# Mutating a minibinder against molybdopterin-guanine dinucleotide biosynthesis protein B

The binder covered a surface of loops and helix segments on molybdopterin-guanine dinucleotide biosynthesis protein B from Desulfobacca acetoxidans. Leucines and a tryptophan offered nonpolar packing there, among serines, basic side chains and exposed backbone.

Target sequence: MTESPEYYGNMDCSGGLSRLKAVAVVGPSNCGKTELICRLLKLYNQQGLRVAAVKHSHKAIEVDRAGKDTWRFRQAGAQAVALATRGMLQITQVCRDDPPVATVLAALPSDLDFVLIEGYKSSLLPKLVFLPSEEILSYLPEYSSIIAFISGVVVDTPLPLFSREQVPEIGAFILRWLNLKWPV

Starting minibinder, 69 residues: MSAEELLQILKNLLRKYAKEMEYDFDDVFQAYQRISGRDEAQTKQFLAGKSAKEVDQVFVEFIRDLMNQ

All structures and outcomes here were computed, and none was checked by experiment.

At the start, binder helix 1 gathered L13, K16, Y17 and E20 around target L124, and the following loop reached target A102 and L17. Binder helix 4 lay across target S144, S145, P126 and W177, with its end near target K21. Every mutation below was made in the binder.

## Variant 1: R64K/M67E

With R64K/M67E in place, the target was predicted to be engaged far worse than by the starting design. In binder helix 4, R64 had packed against target W177 and hydrogen-bonded to the backbone of R176 and W177, while binder M67 had rested on target P126. The variant could not be placed reliably. A shorter basic side chain or a charge beside the proline might have been responsible. The starting design was retained.

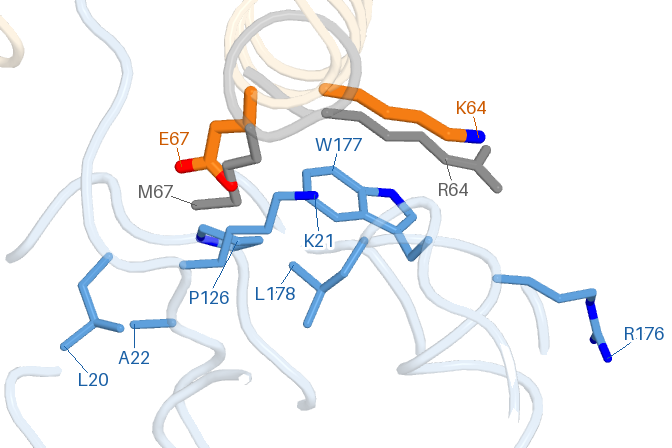
R64K/M67E near target K21, P126, R176 and W177, with old side chains gray, new ones orange and target residues blue. The close-ups each come from a single predicted structure, whose polar contacts are dashed; only those that persist from model to model count as bonds in the text.

## Variant 2: L10F/R34E

When introduced into this binder, L10F/R34E had essentially no effect on predicted binding. Position 10 in helix 1 made no lasting target contact with either side chain. In helix 2, E34 gained packing against target C13, and the backbone of binder Q69 gained a hydrogen bond to target R19. These additions apparently counted for little, and neither mutation was kept.

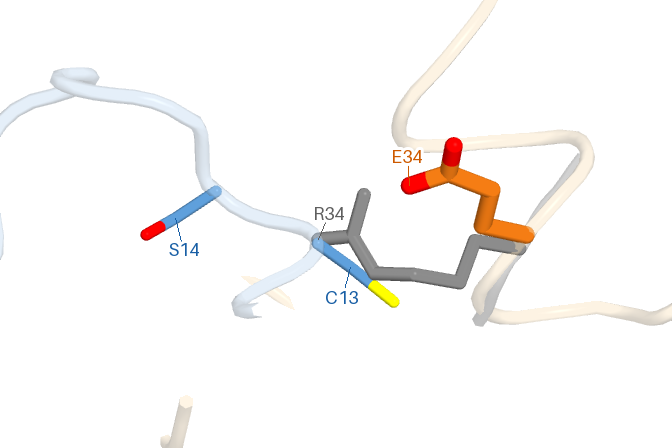
R34E beside target C13 and S14.

## Variant 3: E20V/Q69S

By prediction, E20V/Q69S left the binder holding the target far less tightly. E20 in binder helix 1 had lain against target S123 and L124 and hydrogen-bonded to the L124 backbone, which a valine side chain cannot do. The binder's terminal Q69 had made no stable contact, so E20V was the likelier cause, although the variant gave no dependable pose to inspect. Both were dropped.

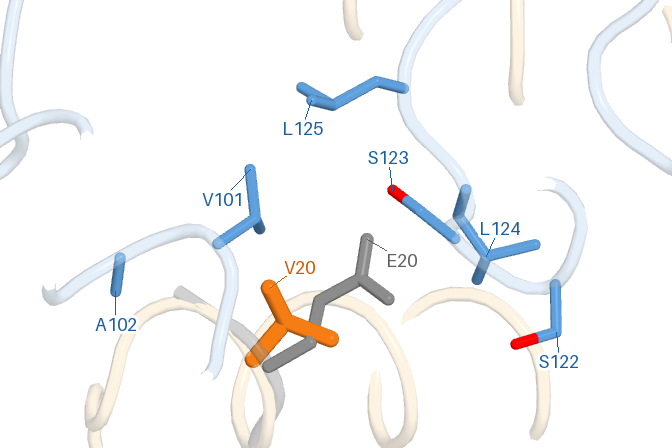
E20V laid onto the earlier design's pose, near target A102, S123 and L124.

## Variant 4: M21G/M67F

With M21G/M67F applied, binding was expected to go down. Position 21 in helix 1 only grazed the target before and after. Binder F67 kept the contact with target P126 and added K21, W177 and L178, and helix 2 gained packing against target S14 and L17. However, binder L13, Y17 and E20 lost their packing against target L124. Glycine may have loosened helix 1, or the bulky ring may have tilted the binder. The pair was discarded.

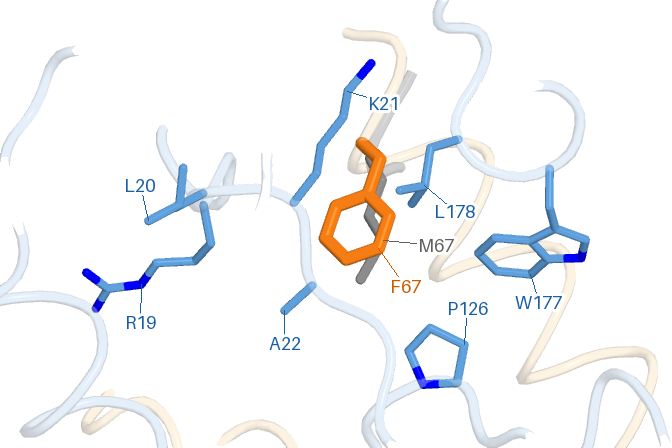
M67F among target K21, P126, W177 and L178.

## Variant 5: D27Y/M67L

Variant D27Y/M67L showed a loss in computed affinity. Position 27 in helix 2 gave up its faint contact with target L17, and binder L67 leaned on target K21 instead of P126. The pose shifted, and binder E20 stopped packing against target L124. Either mutation could have caused the shift, and neither was carried forward.

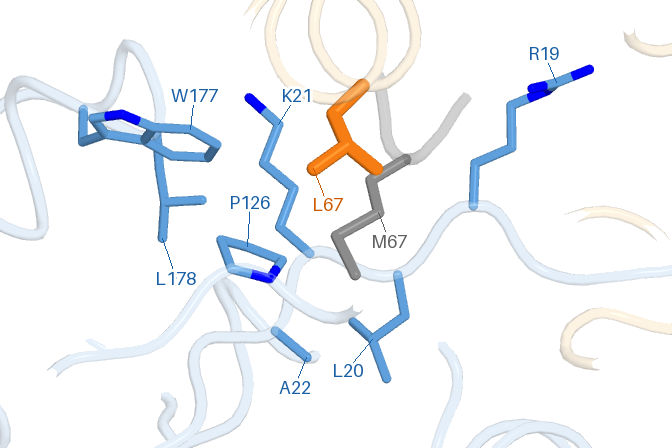
M67L near target K21, A22 and P126.

## Variant 6: K16R/E22G

For predicted binding, K16R/E22G was about neutral. In binder helix 1, R16 still packed against target L124 but lacked the lysine's hydrogen bond to the target S122 backbone. In the binder loop, G22 only brushed target A102, where glutamate had packed. Both interactions seemed dispensable here. The starting design remained the best so far.

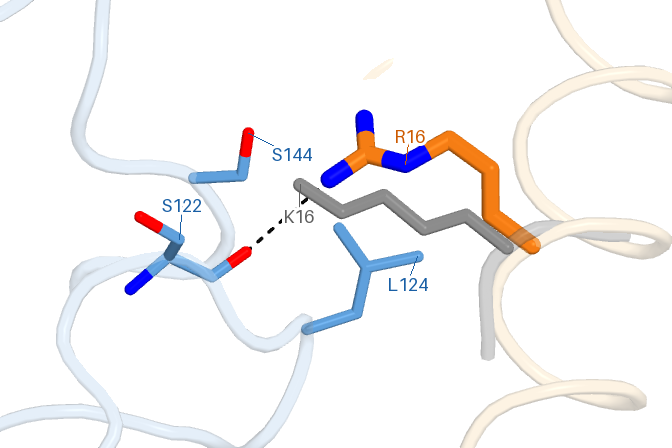
K16R near target S122, L124 and S144.

## Variant 7: N12D/Q57R

With N12D/Q57R in place, the modelled binder engaged the target better than the best design so far. Position 12 in helix 1 had no consistent contact in either form. In helix 4, Q57 had only skimmed target I146, whereas R57 hydrogen-bonded to its backbone. Arginine's reach toward a backbone carbonyl plausibly explained the gain, though it was not tested alone. Both mutations were carried forward.

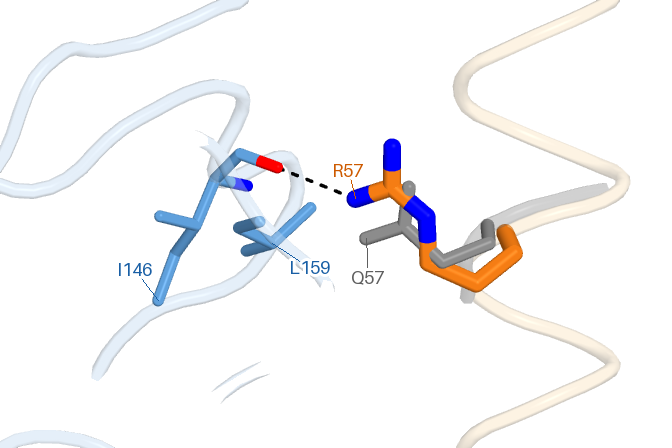
Q57R beside target I146 and L159.

## Variant 8: E20V/L66V

Introducing E20V/L66V severely impaired predicted binding. Binder E20 had bonded to the target L124 backbone, and L66 in helix 4 had packed against target L17. Afterwards no trustworthy pose emerged. E20V had now given this result with different partners, which strengthened the case for glutamate without clearing L66V. The pair was rejected.

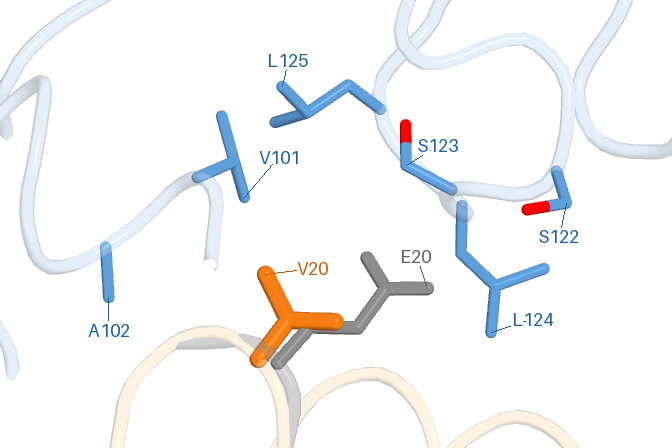
E20V superimposed on the earlier design's pose, near target V101, S123 and L124.

## Variant 9: Y23I/R57K

Y23I/R57K left the binder with a much weaker predicted hold on the target. In the binder loop, I23 still met target L17 but lost the tyrosine's packing and backbone hydrogen bond at target S18. Binder K57 no longer held target I146, which suggested that positive charge alone could not replace arginine's geometry. Either loss could have mattered, and neither mutation was kept.

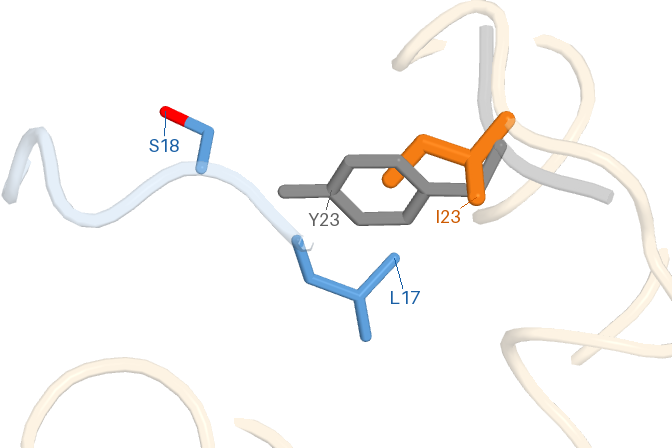
Y23I beside target L17 and S18.

## Variant 10: R34Y/R64K

When R34Y/R64K was applied, computed binding fell sharply. Position 34 exchanged a marginal contact with target S14 for packing against target C13. Binder K64 stayed on target W177 without arginine's hydrogen bonds to the R176 and W177 backbone, and binder N68 lost its bond to target K21. Weaker polar anchoring of helix 4 was a reasonable explanation. The variant was set aside.

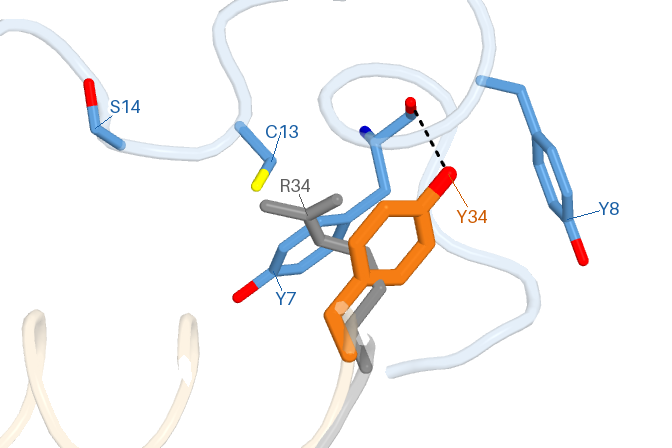
R34Y near target Y7, Y8, C13 and S14.

## Variant 11: Y23N/R64V

Variant Y23N/R64V came out with a large loss in predicted affinity. The new side chains still packed against target L17 and W177, respectively, but the bonds to the target backbone at S18, R176 and W177 disappeared. Binder E20 traded packing on target L124 for V101 and bonded to S123, and binder R57 reached target W177. These gains apparently could not compensate for the smaller side chains, and the pair was dropped.

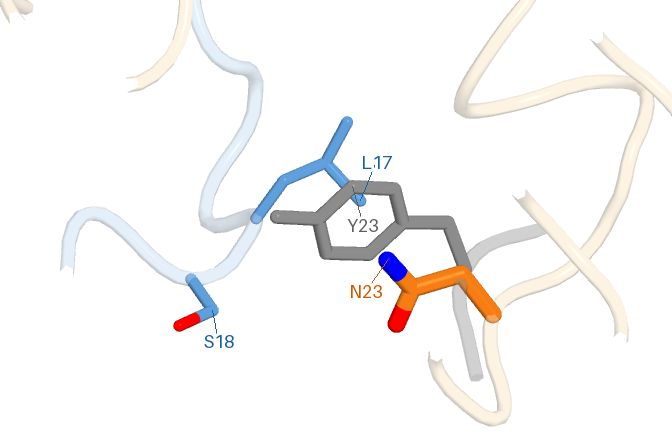
Y23N next to target L17 and S18.

## Variant 12: L13M/F59H

For modelled binding, L13M/F59H was beneficial. Position 13 in helix 1 and position 59 in helix 4 both kept their packing against target L124, and binder M13 also reached target Y143. Binder M21 settled against target L105, while binder E20 lost its packing on target L124. Flexible methionine and a smaller, more polar ring may have fitted better around that leucine. The mutations were adopted together.

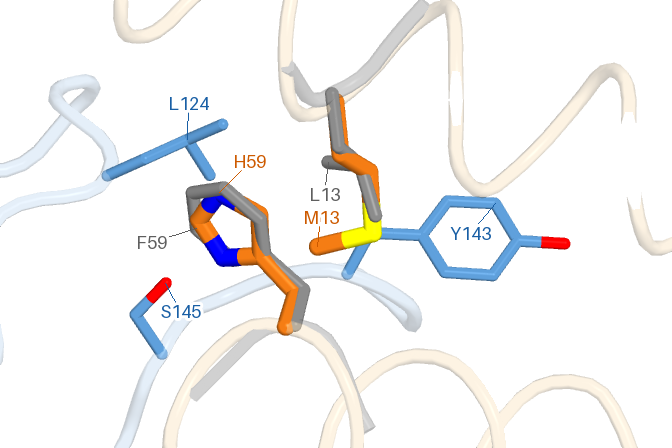
L13M/F59H around target L124, Y143 and S145.

## Variant 13: M13F/L66N

With M13F/L66N in place, predicted engagement was worse than for the best design so far. Binder F13 held target L124 but lost Y143, and binder N66 kept packing against target L17 while adding a bond to its backbone. Despite some new packing elsewhere, binder M21 left target L105 and binder R64 lost its bonds to the target backbone. These losses may have outweighed the new bond. Neither mutation was retained.

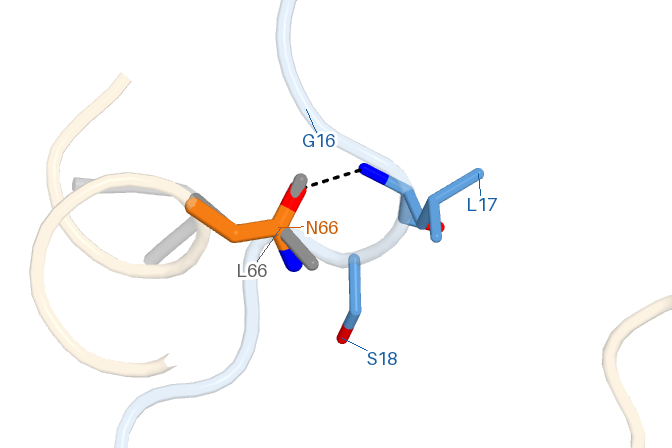
L66N beside target G16, L17 and S18.

## Variant 14: V28L/M67Q

Once introduced, V28L/M67Q improved predicted binding. Position 28 in helix 2 still only grazed target L17. Binder M67 had by then packed against target K21, A22 and P126, of which glutamine kept only K21, so local contacts did not explain the gain. It may have come from binder M21, which gained packing against target R19 and V101 and a bond from its backbone to R19. Binder Y23 meanwhile lost target S18, and binder R64 its bond to target R176. Both mutations were carried forward.

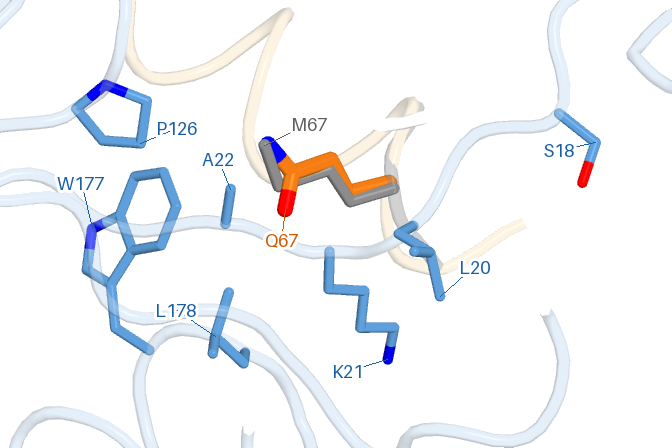
M67Q among target K21, A22, P126 and W177.

## Variant 15: K16E/R57L

K16E/R57L was predicted to leave the binder attached far less tightly. Binder E16 stayed against target L124 but lost the bond to S122, and binder L57 could not bond to target I146. The binder backbone at M21 and E22 also released target R19. Since the S122 bond had seemed dispensable in variant 6, losing arginine or reversing the charge at position 16 was the likelier cause. The pair was discarded.

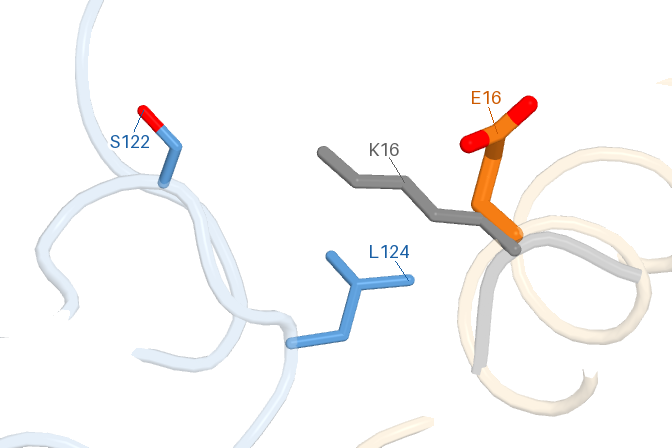
K16E near target S122 and L124.

## Variant 16: L28K/R64K

On applying L28K/R64K, expected binding dropped steeply. Position 28 lost its light touch on target L17, while binder K64 packed against target W177 as arginine had. Binder M21 lost packing against target R19 and V101, and binder Y23 lost its bond to the target L17 backbone. R64K had always accompanied large losses, but here the arginine had no hydrogen bonds to the target to lose, so those could not be the whole explanation. Neither mutation was kept.

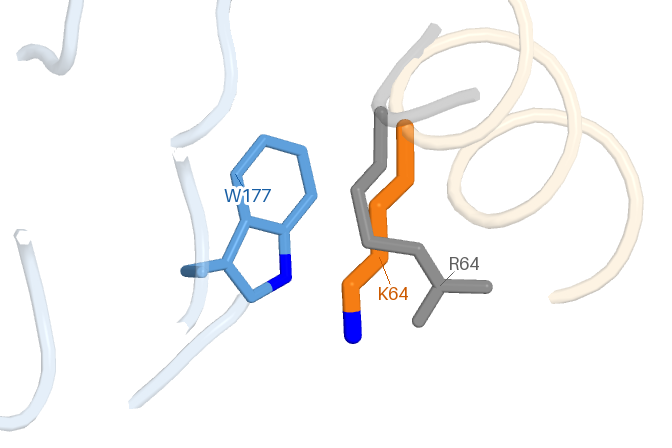
R64K against target W177.

## Variant 17: M13S/N68L

Variant M13S/N68L gave a large loss in computed affinity. The small serine scarcely reached target L124, where methionine had packed. Binder L68 stayed against target N179 but could not hydrogen-bond to target K21, and binder V60 came off target W177. Lost packing and lost polar contact may both have contributed. The variant was rejected.

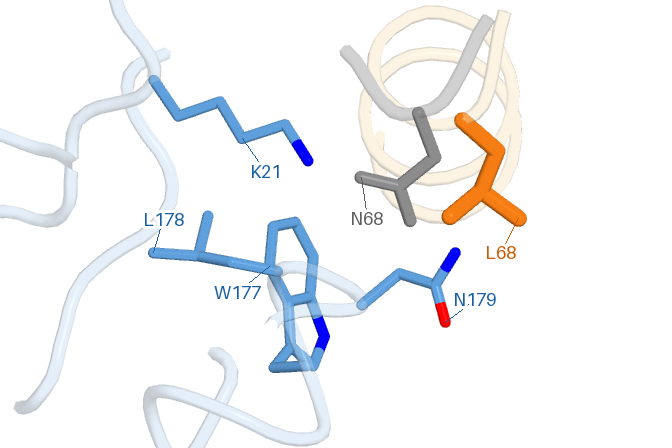
N68L near target K21, W177 and N179.

## The resulting design

The overall best was variant 14, which carried N12D/L13M/V28L/Q57R/F59H/M67Q. It was predicted to bind far better than the start, with a confidently modelled interface.

Final sequence: MSAEELLQILKDMLRKYAKEMEYDFDDLFQAYQRISGRDEAQTKQFLAGKSAKEVDRVHVEFIRDLQNQ

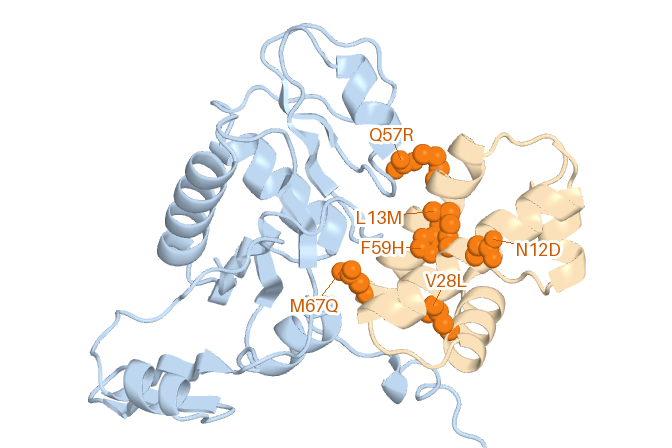
The whole final complex, with the target pale blue, the binder pale orange and side chains that differ from the start as orange spheres.

## What this target wanted from a binder

The predictions favored enclosing target L124 with binder M13, K16, Y17 and H59. Further nonpolar packing came from binder M21 on target V101 and L105, binder Y23 and L66 on target L17, and binder V60 and I63 on target W177 and P126, respectively.

They also favored side chains able to hydrogen-bond to exposed target backbone: glutamate at binder position 20, tyrosine at 23, aspartate at 56 and arginine at 57. Near the end of helix 4, they preferred arginine at 64 against target W177, with neutral amides at 67 and 68 beside target K21.

Because mutations came in pairs, each preference remained an inference. With that limit, the predictions argued against valine at binder position 20, smaller residues at 23, serine at 13, leucine at 68, and replacing R57 or R64, even with lysine. Extra contacts around binder position 34 brought no predicted advantage.